Researcher: The target is the yeast U6 snRNA-associated Sm-like protein LSm5: MSLPDVLPLEVIDKTINQPVWIILQSNREFTGTLVGFDDFVNVIIDDAKEYIVNDNGENELVMEHHGRLLLSGGNINMLVPGGKKDI

The starting nanobody, numbered sequentially, is: QVQLVQSGGGLVQAGGSLRLSCAASVRLSSIMLIGWYRQAPGKQRELVADILFNDRTTYADSGKGRFTISRDNAKNTVYLQMNRLKPEDTAVYYCHALLSDKEGKSAWGQGTQVTVSS

Predicted complex (target, then binder):
């Protein structure tokens, strides 16, 4: 498994129903509530906010998703339990 | 292209029970999350219950303790058992699935009317 592979699945499991910050391999990032995941770290997040990282390294909100959103594990660079504190 | 075909529903007196069915055109093992939303007239569509591929379930507060979601992998079908129905459960119920192979891809069933009379 990729960078999510360095997180024990046990740690990701404890993040279910908690805030999570997901960084894609592109310049897209998501924050939301982790609903579930599979062995390939495909994840479902609830009420996600989607950001693009601009040239200054700052997050710009581009969409608020309502309900369940699936993110493919193949696109995920990093999954951060607890969410992103400064947004 | 995933198709979700709903059945069940109809008119029932308060206190009664209904079972909704949602049959998928693919194996349920290729669906990461499948469940039910409902929409009453003039209201926003809301989650009722869903079930993950590993059988973990989530229930909205409005139906918790009265509704049970389950699946039959052999029939590629998900069920919503609704007991002790109330007039406020009256809505169109929609089956919804998120596919494990496609980011942002989902499928909706055609909707089924549930009407609970007092």
């Amino acid at each position: 498994m990729s960078l999510p592979d360095v997180l024990p699945l046990e740690v990701i499991d404890k993040t279910i129903n908690q805030p999570v910050w997901i960084i894609l391999q592109s310049n897209r990032e998501f924050t939301g509530t982790l609903v579930g995941f599979d062995d390939f770290v495909n994840v479902i997040i609830d009420d996600a906010k989607e950001y693009i990282v601009n040239d200054n390294g700052e997050n710009e909100l581009v969409m608020e998703h309502h309900g369940r959103l699936l993110l493919s594990g193949g696109n995920i660079n990093m999954l951060v339990p607890g969410g992103k504190k400064d947004i | 292209q995933v198709q979700l075909v709903q059945s069940g529903g109809g008119l029932v007196q308060a206190g009664g029970s209904l079972r909704l069915s949602c049959a998928a055109s693919v194996r349920l093992s290729s669906i990461m999350l499948i469940g039910w939303y409902r929409q009453a007239p003039g209201k926003q569509r809301e989650l009722v219950a869903d079930i993950l591929f590993n059988d973990r379930t989530t229930y909205a507060d409005s139906g918790k303790g009265r509704f049970t979601i389950s699946r039959d992998n052999a029939k590629n079908t998900v069920y919503l058992q609704m007991n002790r129905l109330k007039p406020e459960d009256t809505a169109v119920y929609y089956c919804h699935a998120l596919l494990s192979d496609k980011e942002g891809k989902s499928a909706w069933g055609q909707g089924t009317q549930v009407t609970v009379s007092s």

Modeller: All structures and binding effects here come from computational prediction, not laboratory measurement.

Researcher: How does F53N+L98F+G104P rate as a change to the nanobody?

Modeller: Very beneficial, by prediction, and it becomes the baseline. In CDR3, F98 keeps leucine's contacts with target I44, R68 and L70, while P104 trades a backbone hydrogen bond to L70 for packing against N42, L70 and S72. Binder S100 and D101 gain hydrogen bonds to target D38 and N42. Proline may stiffen the loop helpfully, offsetting losses such as CDR2 residue 53's packing on target F37 and D38, but no mutation is isolated.

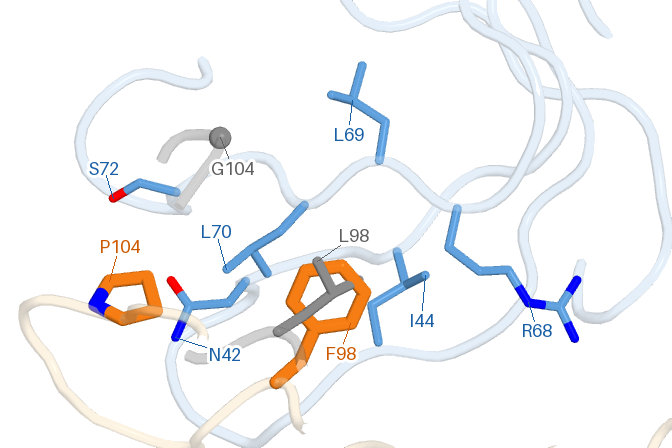
L98F and G104P beside target N42, I44, R68, L70 and S72, with old side chains gray, new ones orange and target residues blue. Here and below, any dashes link polar atoms that lie close in one sampled model; some don't hold up in repeat predictions, and the text doesn't count them.

Researcher: Is L52F+K105T worth pursuing?

Modeller: No, it is predicted to bind worse. F52 in CDR2 reaches beyond target V35 to G36 and I44, while T105 loses a marginal contact with L70. Binder L33 and T58 both let go of target R68, which may outweigh the added packing.

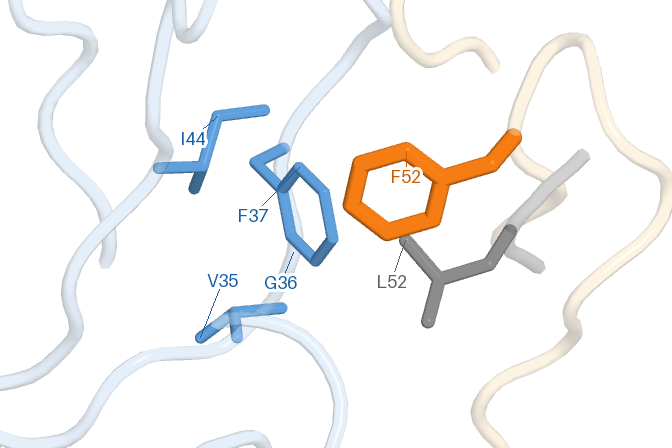
L52F beside target V35, G36 and I44.

Researcher: Does L33Y+D101E+K102Y improve on the baseline?

Modeller: No, predicted binding declines. Y33 in CDR1 still lies against target I44 and R68, E101 keeps the backbone bond to N42, and Y102 still meets F40. Only binder M32's contact with target L70 disappears, so the contacts explain little.

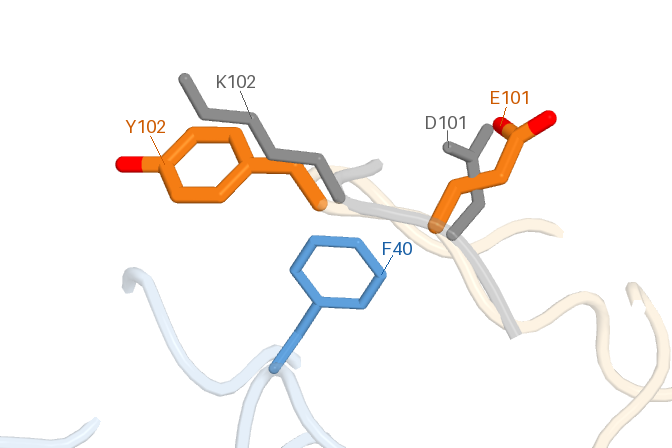
K102Y and D101E near target F40.

Researcher: Is D50W+K102R likely to make the binder stickier?

Modeller: No, likely far less sticky, with no reliable predicted pose. D50 in CDR2 forms a salt bridge with target R68, which bulky, neutral tryptophan cannot replace. That seems costlier than swapping lysine for arginine beside target F40.

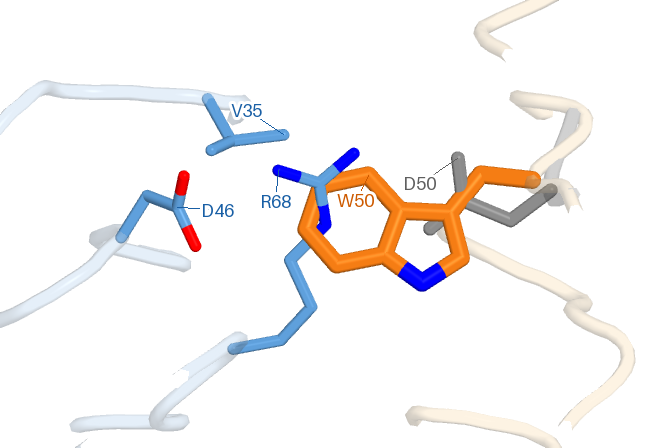
D50W overlaid on the baseline pose, near target V35, D46 and R68.

Researcher: Does K102E+K105Y tend to improve or spoil binding?

Modeller: It spoils predicted binding badly, leaving the pose uncertain. K102 rests on target F40, and glutamate is shorter and oppositely charged, perhaps unwelcome near target D38. Tyrosine also adds bulk where K105 only grazes target L70.

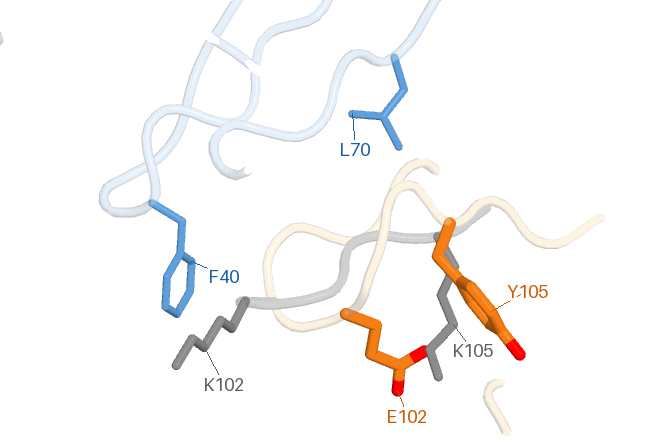
K102E and K105Y overlaid on the baseline pose, near target F40 and L70.

Researcher: How would you rate F98L+S100V+P104W?

Modeller: Very harmful, most likely, as no dependable pose emerges. Leucine shrinks the side chain on target I44, R68 and L70, valine lacks the hydroxyl to bond with D38, and tryptophan may crowd proline's site against N42 and S72.

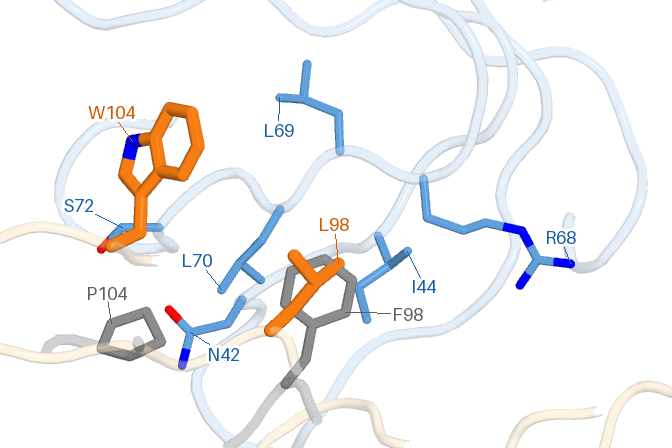
F98L and P104W beside target N42, I44, R68, L70 and S72.

Researcher: Is L33Y+L52F+K105T worth pursuing?

Modeller: Yes, it is predicted to bind better and becomes the baseline. F52 again covers target V35, G36 and I44, but now Y33 and T58 hold on to R68. Binder R56 gains a hydrogen bond to target V35's backbone, though M32 leaves L70. Adding L33Y turns the unfavorable L52F+K105T pair into a gain, perhaps because its ring supports R68. The benefit appears to depend on context, since L33Y also features in a weaker variant.

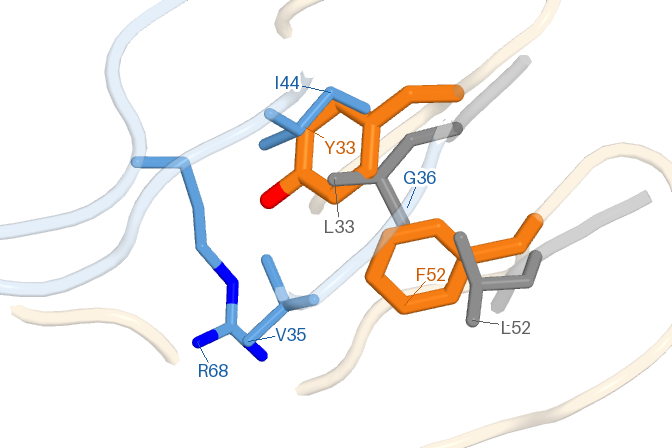
L52F and L33Y beside target V35, G36, I44 and R68.

Researcher: Compared with that baseline, does T58Y+S100R+P104N improve binding?

Modeller: No, predicted binding falls sharply and the pose is unresolved. Small hydroxyl residues at 58 and 100, which bond to target R68 and D38, give way to much larger ones. Arginine could pair with D38 but may not fit, and asparagine removes proline's rigidity.

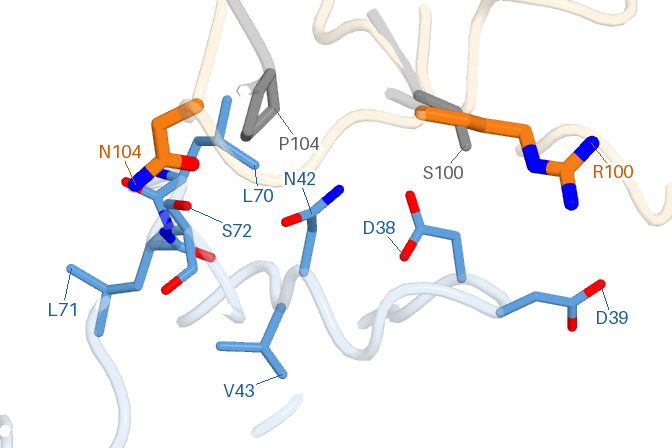
P104N and S100R overlaid on the baseline pose, near target D38, N42, L70 and S72.

Researcher: Would Y33Q+D50Y+F52S make it stickier?

Modeller: No, it is expected to be much less sticky and cannot be placed reliably. It removes both rings flanking target I44 and the charge that pairs with R68. Smaller polar residues probably cover that greasy patch poorly.

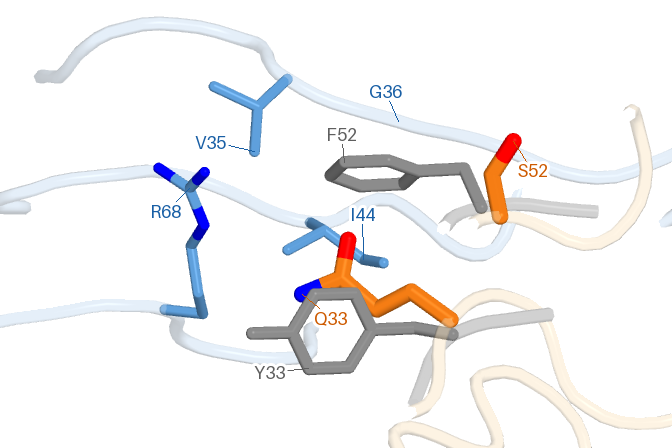
F52S and Y33Q overlaid on the baseline pose, near target V35, G36, I44 and R68.

Researcher: Does Y33H+R56E+D101Y help or hurt?

Modeller: It hurts greatly in the prediction, which finds no trustworthy pose. Histidine offers target I44 and R68 a smaller ring, and glutamate cannot donate a side-chain hydrogen bond to V35's backbone as arginine can. D101 binds target N42 through its backbone, so tyrosine could matter indirectly.

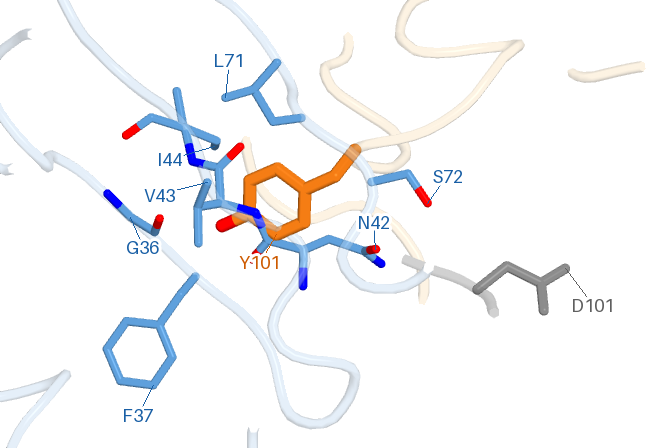
D101Y overlaid on the baseline pose, near target F37, N42 and S72.

Researcher: What is your rating of D50Y+P104Q?

Modeller: Most likely very harmful, with the modelled placement in doubt. The salt bridge to target R68 is again forfeited, and flexible glutamine replaces the proline nestled against N42, L70 and S72. Either could be responsible.

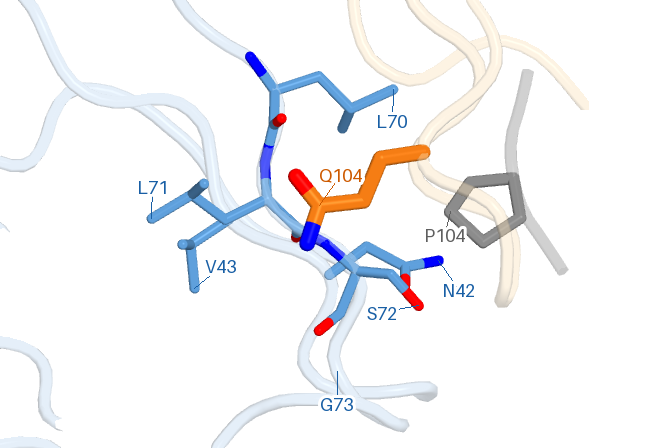
P104Q overlaid on the baseline pose, near target N42, L70 and S72.

Researcher: Is M32H+T58I+S100K worth following up?

Modeller: No, predicted binding is far worse, without a credible pose. Pliable M32 in CDR1 spans target F37, D38, N42 and I44, which rigid histidine may not manage. Isoleucine cannot hydrogen-bond to target R68, and lysine may be too long beside D38.

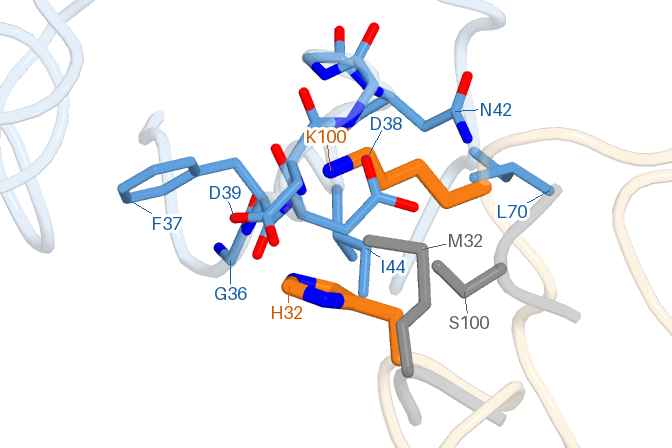
M32H and S100K overlaid on the baseline pose, near target F37, D38, N42 and I44.

Researcher: Does L99I+D101S beat the baseline?

Modeller: Yes, predicted binding improves, and it becomes the baseline. CDR3 residue 99 has no stable target contact either way, and S101 retains the backbone bond to target N42. The contacts don't explain the gain, though loop shape or less negative charge near target D38 might.

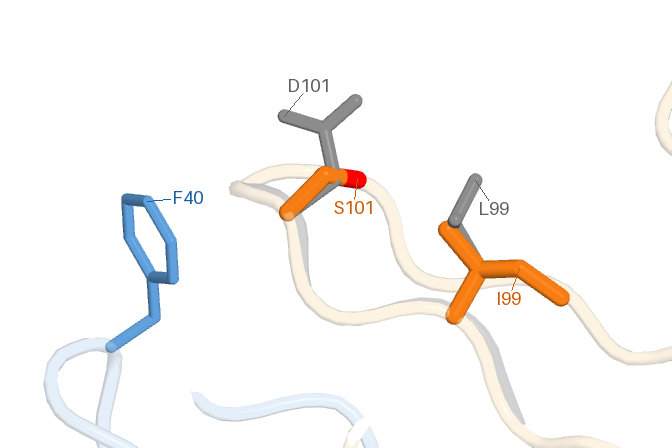
D101S and L99I near target F40.

Researcher: Is F52L+F98L likely to be stickier?

Modeller: No, likely far less sticky in the model. L52 keeps target V35 but loses G36 and I44, while L98 keeps I44 and L70 but loses R68. Binder N53 also loses the baseline's hydrogen bond to target F37's backbone. Leucine seems too small to match the rings' reach.

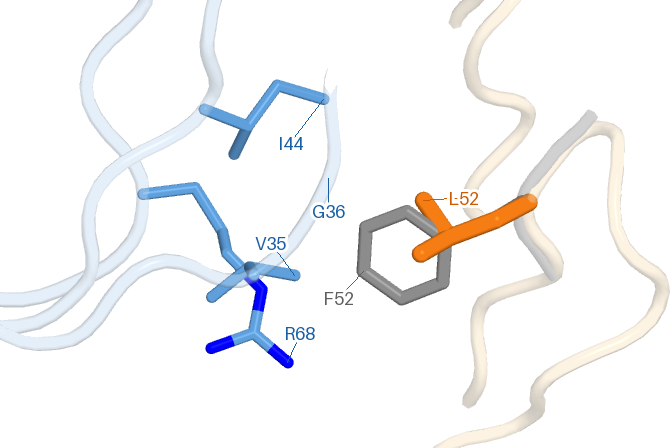
F52L beside target V35, G36, I44 and R68.

Researcher: Does Y33D+N53L+T58N improve or spoil binding?

Modeller: It spoils predicted binding. D33 gains a salt bridge with target R68, but both it and binder F52 lose I44. L53 cannot keep the bond to target F37's backbone, and N58 only brushes R68. An extra charge pair apparently doesn't repay those losses.

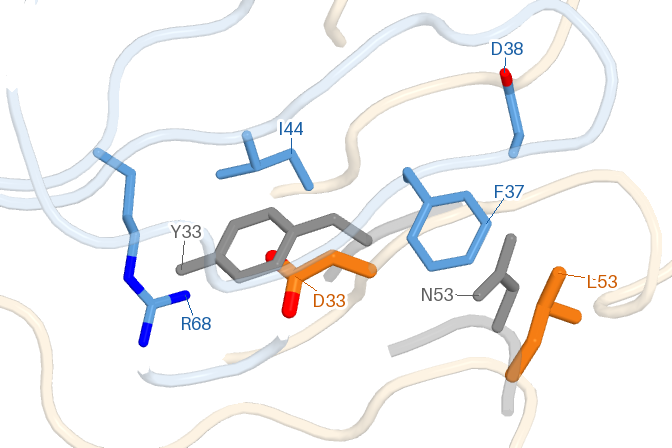
Y33D and N53L beside target F37, D38, I44 and R68.

Researcher: How does F52L+S100T rate?

Modeller: Very harmful, by prediction. T100 preserves the hydrogen bond and packing with target D38, but L52 again touches only V35, and binder N53 and R56 lose their bonds to the target backbone. Both F52L variants fare badly, suggesting that the ring helps seat CDR2, although it is never changed back alone.

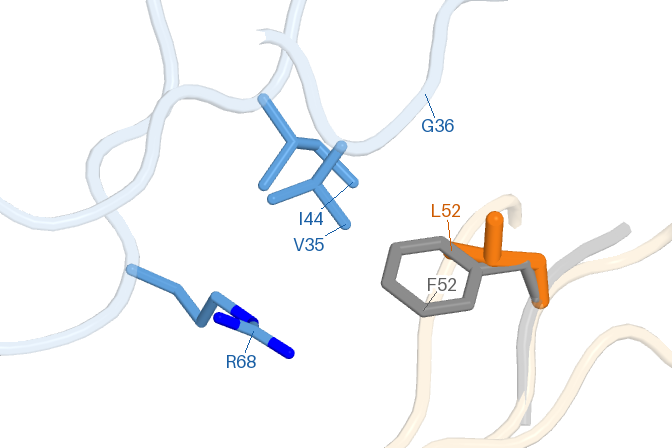
F52L next to target V35, G36, I44 and R68.

Researcher: Which design is best overall?

Modeller: The one carrying L33Y+L52F+F53N+L98F+L99I+D101S+G104P+K105T, with a confidently modelled interface and predicted binding far better than the start: QVQLVQSGGGLVQAGGSLRLSCAASVRLSSIMYIGWYRQAPGKQRELVADIFNNDRTTYADSGKGRFTISRDNAKNTVYLQMNRLKPEDTAVYYCHAFISSKEPTSAWGQGTQVTVSS

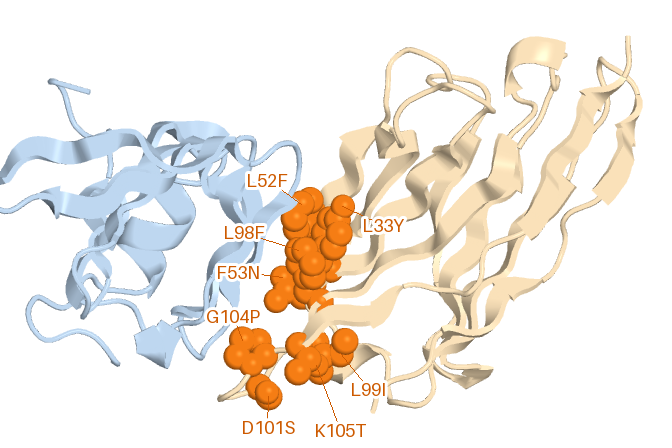
The final complex, with the target pale blue, the binder pale orange and side chains that differ from the start as orange spheres.

Researcher: What does this target want from a binder?

Modeller: The predictions favor covering the strand surface at target V35, G36, I44 and L70 with aromatic rings at binder positions 33, 52 and 98. Flexible M32 spans target F37 to I44, compact P104 sits against N42, L70 and S72, and K102 rests on F40.

Around that core, they favor well-placed polar partners: acidic D50 and hydroxyl-bearing T58 for target R68, small S100 for D38, and N53 and R56 for the backbone of F37 and V35. Position 101 binds target N42 through its backbone and accommodates serine.

They disfavor replacing D50 with an aromatic, putting long charged residues at 100, removing P104 or shrinking the rings. Every variant combines mutations, so these preferences are inferences, and a residue's value can depend on its neighbors.